# Reading an antibody interface with YqfC

The starting design is an antibody Fv whose heavy-chain loops lie across the strands of its target, sporulation protein YqfC from Eubacteriales.

Target: MTELLYEIQMHTLIGIKYGSMYAKILDDEVKGIMNLMKQSTSFYGKINKNGDCEIQGQIISLTKTIPYQAIGKIKKETVELDMHTNQGEFHIAGKGTQNEKILQLYC

Starting design: VH: QVKLVESGGGVVQPGRSLRLSCEASGFTLSSYNMHWVRQAPGKGLEWVAVIGFTGRTKYYADSVKGRFTISRDNSKNTVFMQMDSLRAEDTAVYYCHRGLGLLFYEPDYWGQGTLVTVSS VL: DIQMTQSPSTLSASVGDRVTITCRASQSINSYLAWYQQKAGKAPKLLIYKASNLESGVPSRFSGSGSETDFTLTISSLQPDDVATYYCQQYDSYPRTFGQGTKVEIK

The two are predicted to dock like this:
């Protein structure tokens, strides 16, 4: 079982949204939590041994809950996700971190 | 009715370039990851590339990495493959494919293919 | 890269025979294995996904089994319409890889 922590950026047409991401990997399953736009939301998906993944979850913007599907790669030092929603396609990029302040969000 | 139509194949000399297109109809392309698969004459299938929803996430077969570039224009419901530095072993029918994922089951669709012949 | 080894390369059987085709992965692919049928001059057609799930519209005489590294496609009673080349494909890891194919013929 592998636990990973990231600082992330979500690239949208109108700007970059900053946050963090926690992922737990066991076998071919990945589960975790994203913190974006001051909201904490869970995700679930499948992942292979090389970190290639497909996940689904939700993002919360103001009062809207926006479901998404994403494909990409979750690795120890980086995460890259192409996200599809009914409001558009967005990219998430992140870097692995051991920052204790970020870790406290998930402990 | 879902349809995938490839175009842009032809006969070219080694070292030259071609650009393949795959036009989708009957579905919203931006909702799907898309693949290229090729088949040399009389040979088996070879997966070539995949592109994610935004076009930023891409993976390639080792045989084409650095030479081929997959891209998409979701506003035109079209996937592309730019093929540079073509070699004789790239001779194949190239299929556009909406296929399987690790998490997301997608109904399987293939185009009819476009032939690329690389010869002197 | 994950190698997929199919056996046999060519198979000749009579109408009504039970036919089995095997596919072996060079490392575990969990159950992320598909079977495709390709008739001469046509694009491939999906028969089985995730090792054992029958694709919609595929005759029930087709079935798949196996996990990890060893997989089998079975045609319980071979029909003339089943003359084709069959491919397994792992979709666990990139690059995705196909077996070399099995050509099925009627005696």
């Amino acid at each position: 079982m592998t636990e990973l922590l990231y600082e992330i950026q979500m690239h949208t047409l109108i700007g970059i949204k900053y946050g963090s991401m926690y992922a737990k990997i066991l076998d071919d399953e990945v589960k975790g939590i994203m913190n974006l736009m001051k909201q904490s939301t869970s995700f679930y998906g499948k992942i292979n041994k090389n970190g290639d993944c497909e996940i689904q979850g939700q993002i919360i913007s103001l009062t809207k809950t926006i479901p998404y599907q994403a494909i990409g790669k979750i690795k120890k030092e980086t995460v890259e996700l192409d996200m599809h929603t009914n409001q558009g396609e967005f990219h998430i990029a992140g870097k692995g971190t051991q920052n204790e302040k970020i870790l406290q969000l998930y402990c | 009715q879902v349809k995938l139509v490839e175009s842009g194949g032809g006969v070219v000399q080694p070292g030259r370039s071609l650009r393949l297109s795959c036009e989708a109809s009957g579905f919203t392309l931006s909702s799907y990851n898309m693949h290229w698969v090729r088949q040399a004459p009389g040979k088996g299938l070879e997966w070539v590339a995949v592109i994610g929803f935004t076009g930023r996430t891409k993976y390639y077969a080792d045989s084409v990495k650095g030479r081929f570039t997959i891209s998409r224009d979701n506003s035109k419901n079209t996937v592309f493959m730019q093929m540079d530095s073509l070699r004789a072993e790239d001779t194949a029918v190239y299929y556009c494919h909406r296929g399987l994922g690790l998490l997301f089951y997608e109904p399987d669709y293939w185009g009819q293919g476009t032939l690329v012949t690389v010869s002197s | 890269d994950i190698q997929m080894t199919q056996s046999p390369s060519t198979l000749s059987a009579s109408v009504g025979d039970r036919v089995t085709i095997t596919c072996r992965a060079s490392q575990s692919i969990n159950s992320y294995l598909a079977w495709y049928q390709q008739k001469a001059g046509k694009a491939p057609k999906l028969l089985i996904y995730k090792a054992s799930n029958l694709e919609s519209g595929v005759p029930s005489r087709f079935s798949g089994s196996g996990s990890e590294t060893d997989f089998t496609l079975t045609i319980s009673s071979l029909q003339p319409d089943d003359v084709a080349t069959y491919y397994c494909q792992q979709y666990d890891s990139y690059p995705r890889t196909f077996g070399q194919g099995t050509k099925v013929e009627i005696k």

Numbering is sequential along each chain. Heavy-chain CDR-H1 and CDR-H2 gather around target Asp82, His84 and Glu89, while CDR-H3 hydrogen-bonds through its backbone to target Glu54. The light chain reaches target Asp28 and Asn48. All structures and binding outcomes here are computer predictions, not measurements. Each design is built from and compared with the reference, the best so far.

## Light-chain serine 28 to alanine

This serine only grazes target Lys49. Should we prioritize alanine here?

Result: No particular reason; predicted binding is about the same. Alanine also grazes that lysine, suggesting a peripheral position.

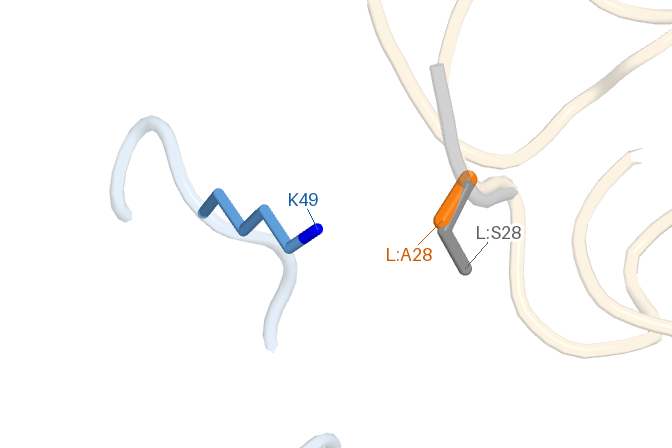
Light-chain serine 28 (gray) to alanine (orange), beside target Lys49 (blue). Dashes in these pictures mark polar contacts in a single prediction; the description keeps to bonds found in a majority of the models.

## Heavy-chain tyrosine 59 to lysine and leucine 102 to histidine; light-chain asparagine 30 to tyrosine

The original tyrosine contacts target Asp52, Gly72 and Lys73, the leucine rests against target Lys46 and Glu54, and the asparagine hydrogen-bonds to target Asp28. How is the bound state affected?

Result: It is predicted to be greatly destabilised. No reliable pose emerges, so contacts cannot identify the culprit.

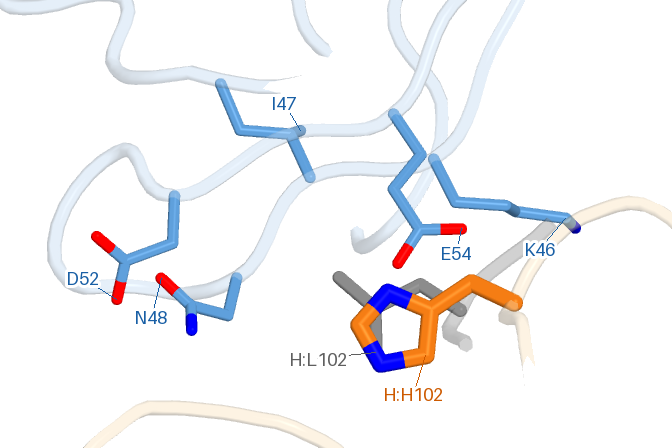
Heavy-chain leucine 102 to histidine, overlaid on the reference pose near target Lys46 and Glu54.

## Heavy-chain tyrosine 59 to phenylalanine and phenylalanine 104 to tyrosine; light-chain arginine 96 to tyrosine

Heavy-chain Tyr59 hydrogen-bonds to target Asp52 and Gly72, heavy-chain Phe104 covers target Glu54 through Gln56 and Gln69, and the arginine brushes target Glu54. Suppose all three change: what happens?

Result: Binding is expected to weaken sharply, and the pose becomes uncertain. Lost hydroxyl bonds may contribute, but no mutation is isolated.

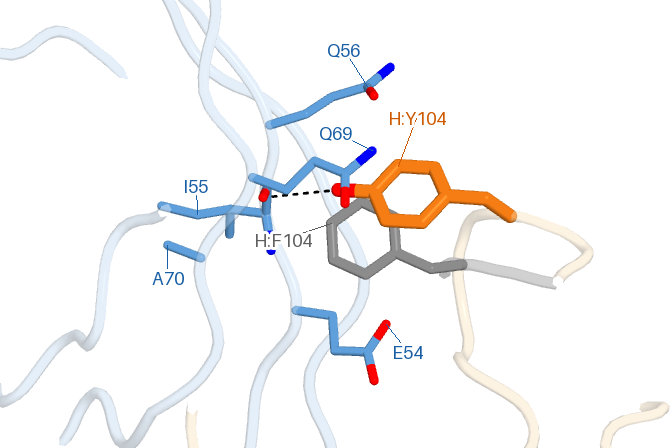
Heavy-chain phenylalanine 104 to tyrosine, near target Gln56 and Gln69.

## Heavy-chain phenylalanine 53 to serine and leucine 102 to aspartate; light-chain arginine 96 to lysine

The phenylalanine spans target Gln69 through Ile71 and Asp82 through His84. The leucine lies against target Glu54, which the arginine skims. Is stronger binding predicted?

Result: No, far weaker, with no dependable pose. Losing the ring and placing an acid beside a glutamate are both plausible costs.

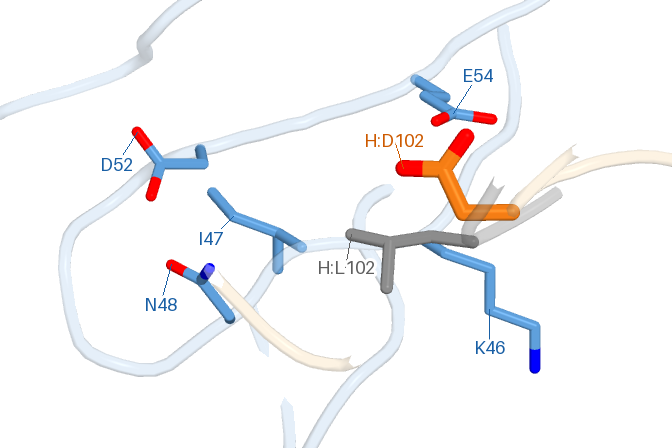
Heavy-chain leucine 102 to aspartate, overlaid on the reference pose near target Asp52 and Glu54.

## Heavy-chain asparagine 33 to leucine

The asparagine leans on target Ile71. What is the binding outcome of leucine here?

Result: No meaningful predicted shift. Leucine touches the same isoleucine, so its greater hydrophobicity apparently adds little.

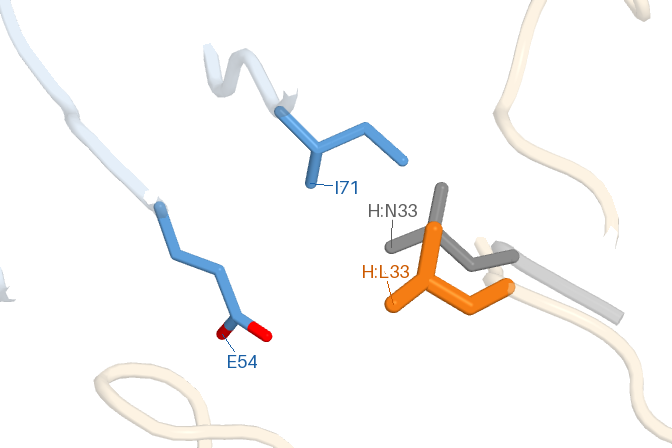
Heavy-chain asparagine 33 to leucine, near target Glu54 and Ile71.

## Heavy-chain serine 30 to phenylalanine, phenylalanine 53 to leucine and leucine 103 to threonine

The serine hydrogen-bonds to target His84 and Glu89, heavy-chain Phe53 covers the patch around target Ile71, and heavy-chain Leu103 straddles target Tyr44 through Lys46 and Glu54 through Gln56. Is binding diminished?

Result: Yes, severely in the prediction, which settles on no pose. Shrinking two broadly packed side chains may be responsible, though the new ring could also interfere.

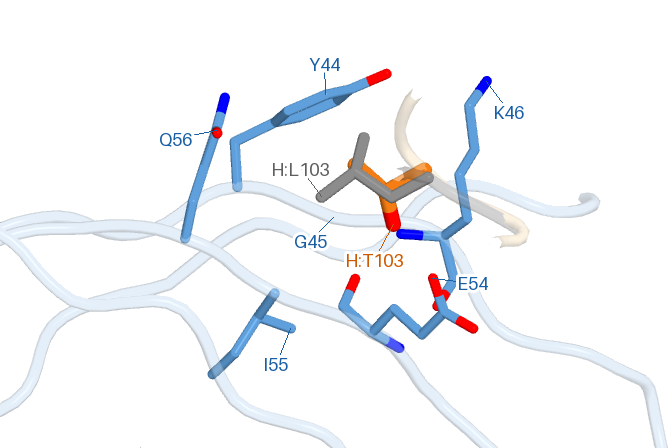
Heavy-chain leucine 103 to threonine, overlaid on the reference pose near target Gly45 and Ile55.

## Heavy-chain serine 30 to arginine

The serine hydrogen-bonds to target Glu89 and, through its backbone, target His84. Does arginine deserve priority?

Result: Yes; predicted binding rises, and this design becomes the reference. Arginine keeps the backbone bond, lies against the histidine and forms a salt bridge with the glutamate. Its reach and positive charge probably explain the gain.

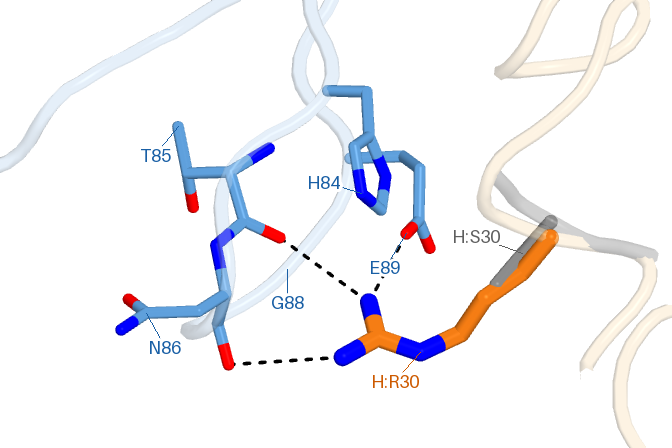
Heavy-chain serine 30 to arginine, near target His84 and Glu89.

## Heavy-chain serine 31 to methionine and leucine 102 to lysine; light-chain asparagine 30 to arginine

The serine hydrogen-bonds to target His84, the leucine meets target Lys46 and Glu54, and the asparagine now scarcely reaches target Asp28. How would you characterise the impact on the bound state?

Result: The modelled complex is strongly destabilised and lacks a trustworthy pose. Repulsion from target Lys46 is one possibility among several.

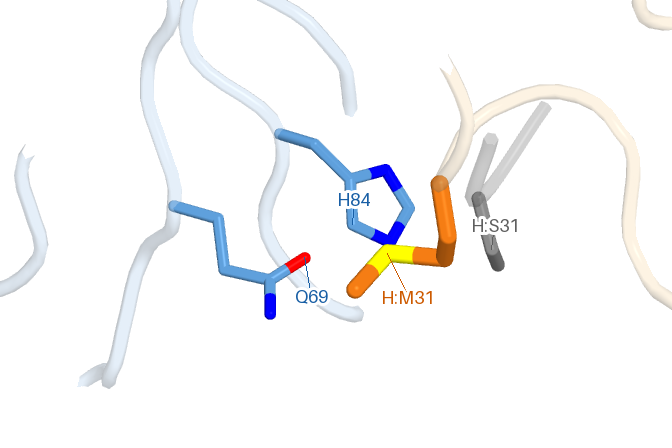
Heavy-chain serine 31 to methionine, overlaid on the reference pose near target Gln69 and His84.

## Light-chain tyrosine 32 to phenylalanine

The tyrosine hydrogen-bonds to target Asp28. Suppose its hydroxyl goes: what happens to binding?

Result: It is expected to weaken greatly, with no convincing placement. Phenylalanine cannot donate that bond, which suggests the hydroxyl matters in this reference.

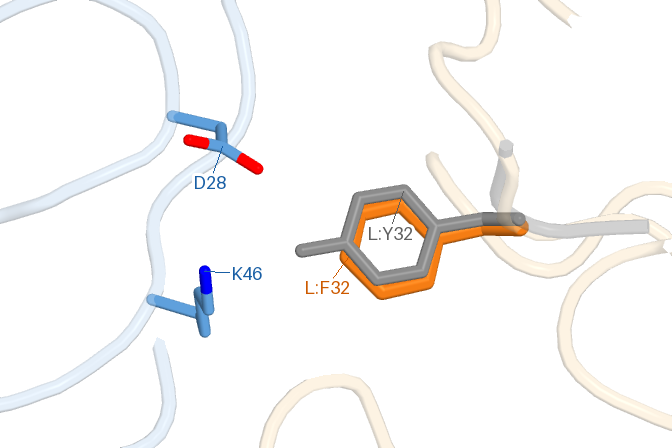
Light-chain tyrosine 32 to phenylalanine, near target Asp28 and Lys46.

## Heavy-chain arginine 30 to glycine, serine 31 to lysine and glycine 55 to asparagine

The arginine pairs with target Glu89, the serine hydrogen-bonds to target His84, and the backbone of heavy-chain Gly55 bonds to target Asp82. Is this design predicted to bind more strongly?

Result: Yes, it appears to, and all three mutations enter the reference. Heavy-chain Gly30 loses the salt bridge but keeps the backbone bond to target His84, against which the new lysine rests. The asparagine makes no lasting contact.

Backbone bonds to target Asp82 rearrange: heavy-chain Phe53 gains one, while heavy-chain Arg56 and Thr57 lose theirs. Heavy-chain Tyr59 also loses its bond to target Asp52. The loops may settle more favorably, but the contacts do not clearly explain the gain, and no single mutation earns the credit.

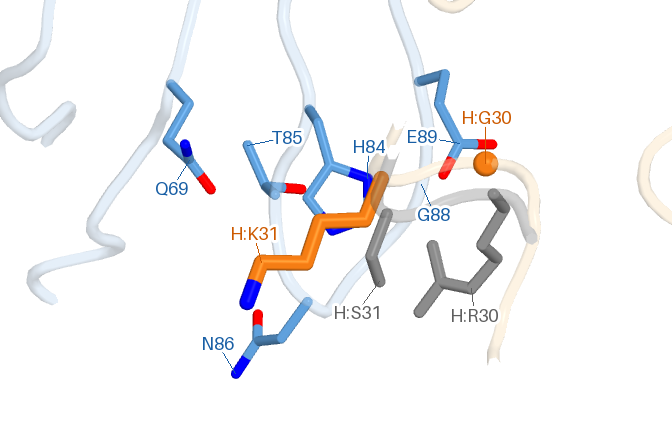
Heavy-chain arginine 30 to glycine and serine 31 to lysine, near target His84 and Glu89.

## Heavy-chain leucine 103 to glutamate

The leucine covers target Gly45, Lys46 and Glu54 through Gln56. What outcome does glutamate bring?

Result: A large reduction in predicted binding, with the pose unresolved. Replacing nonpolar packing with negative charge beside target Glu54 is probably costly.

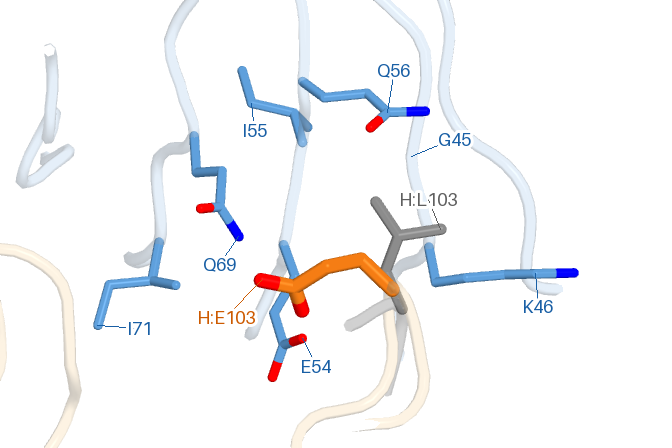
Heavy-chain leucine 103 to glutamate, overlaid on the reference pose near target Lys46 and Glu54.

## Heavy-chain phenylalanine 53 to isoleucine

The phenylalanine touches target Ala70, Ile71, Asp82, Met83, His84 and Glu89. Does isoleucine diminish binding?

Result: Yes, predicted binding falls. Isoleucine reaches only target Ile71 and Asp82 and loses the backbone bond to the latter. Its branched shape likely fits this broad patch poorly, and a new salt bridge from heavy-chain Arg56 to target Asp82 does not compensate.

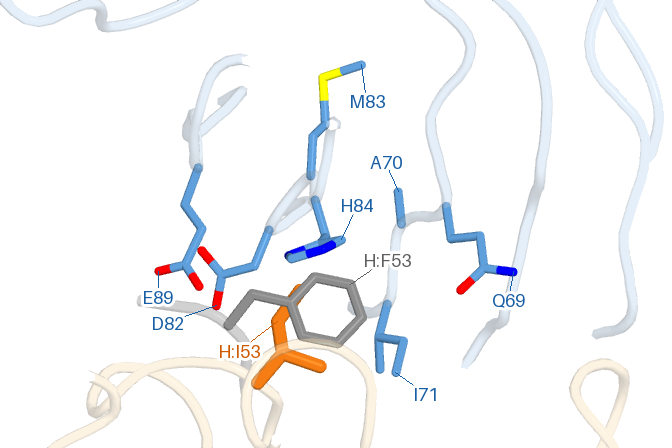
Heavy-chain phenylalanine 53 to isoleucine, near target Ile71, Asp82 and His84.

## Heavy-chain phenylalanine 104 to arginine

This ring sits against target Gln56 and Gln69. Should we put arginine first when choosing what to make?

Result: No particular reason; computed binding is essentially unchanged, and phenylalanine stays. Arginine hydrogen-bonds to target Gln69, perhaps offsetting the lost packing.

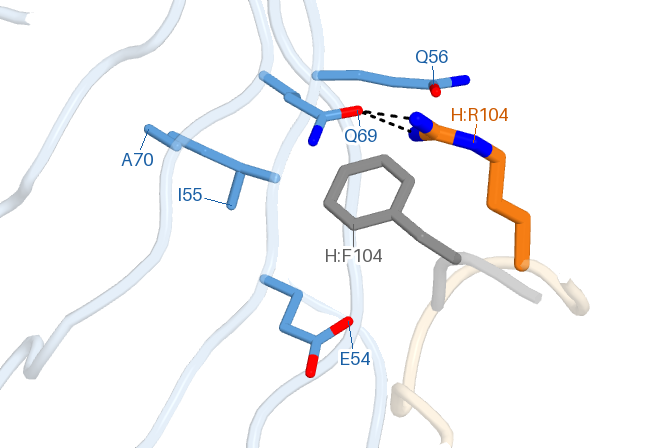
Heavy-chain phenylalanine 104 to arginine, near target Gln56 and Gln69.

## Light-chain tyrosine 94 to glycine

The tyrosine only skims target Asn50 and Asp52. What does glycine do to the bound state?

Result: It is predicted to destabilise it greatly, leaving no credible pose. Such faint contacts do not explain this; the tyrosine may support the loop's shape.

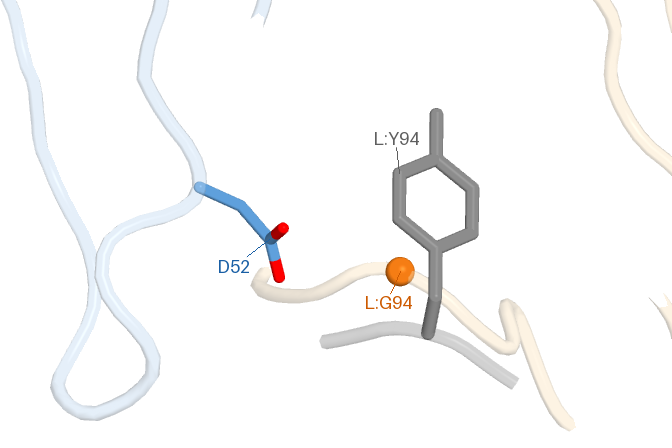
Light-chain tyrosine 94 to glycine, overlaid on the reference pose near target Asp52.

## Heavy-chain phenylalanine 53 to histidine

The phenylalanine stretches from target Ala70 and Ile71 across to His84 and Glu89. Suppose histidine replaces it: what follows?

Result: Little predicted change, so the reference stands. Histidine retains the backbone bond to target Asp82 and the packing against target Asp82 through His84 and Glu89. A flat ring seems to matter more than hydrophobicity.

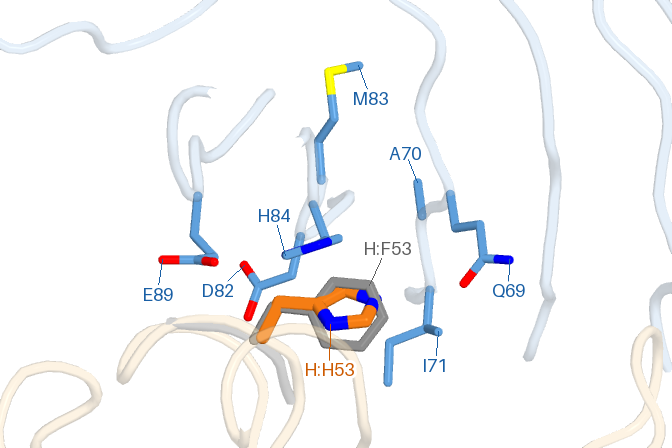
Heavy-chain phenylalanine 53 to histidine, near target Asp82, Met83 and His84.

## Heavy-chain glycine 101 to serine; light-chain aspartate 92 to serine and serine 93 to phenylalanine

The glycine grazes target Glu54, the aspartate's backbone bonds to target Asn48, and light-chain Ser93 brushes target Asn48 and Asn50. Is tighter binding predicted?

Result: No, much weaker, and in a different pose. Light-chain Ser92 bonds to target Gln69 and His84, and light-chain Phe93 meets target His84 and Thr85. These contacts occupy ground the heavy chain holds in the reference, suggesting a poorer substitute interface.

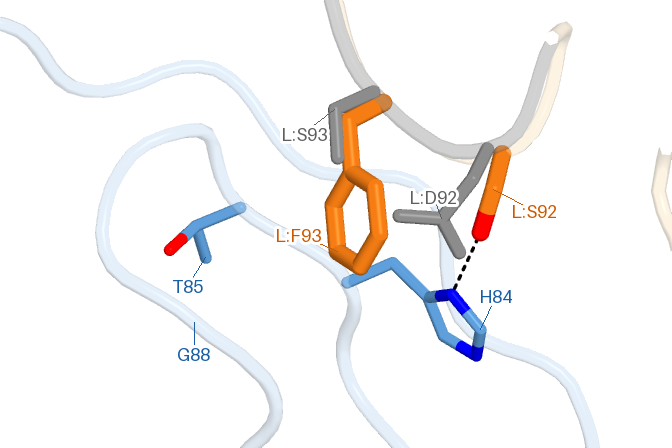
Light-chain aspartate 92 to serine and serine 93 to phenylalanine near target His84 and Thr85, with the old binder overlaid on the new pose.

## What YqfC wants from a binder

The best design carries heavy-chain serine 30 to glycine, serine 31 to lysine and glycine 55 to asparagine. It is predicted to bind better than the start, with moderate confidence in its interface.

Final design: VH: QVKLVESGGGVVQPGRSLRLSCEASGFTLGKYNMHWVRQAPGKGLEWVAVIGFTNRTKYYADSVKGRFTISRDNSKNTVFMQMDSLRAEDTAVYYCHRGLGLLFYEPDYWGQGTLVTVSS VL: DIQMTQSPSTLSASVGDRVTITCRASQSINSYLAWYQQKAGKAPKLLIYKASNLESGVPSRFSGSGSETDFTLTISSLQPDDVATYYCQQYDSYPRTFGQGTKVEIK

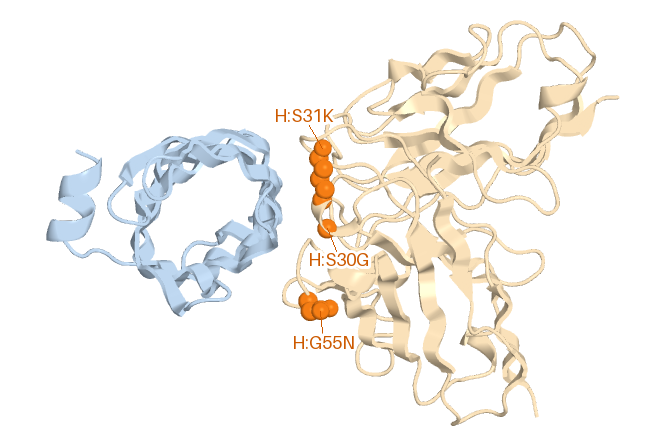
The final complex, with target pale blue, binder pale orange and side chains differing from the start as orange spheres.

The predictions favor a flat ring at heavy-chain 53, beside the hydrogen bonds that heavy-chain Thr54 and Thr57 make to target Asp82. They favor keeping nonpolar heavy-chain Leu103 along target Glu54, and probably heavy-chain Leu102, which changes only in combinations. Near target His84 and Glu89, they favor either heavy-chain Arg30 or, better, the final trio together. Heavy-chain 33 and 104 and light-chain 28 tolerate the single replacements tried.

They argue against an acid at heavy-chain 103, isoleucine at heavy-chain 53, and stripping the hydroxyl from light-chain Tyr32 or the side chain from light-chain Tyr94, even though neither tyrosine is prominent in the final interface.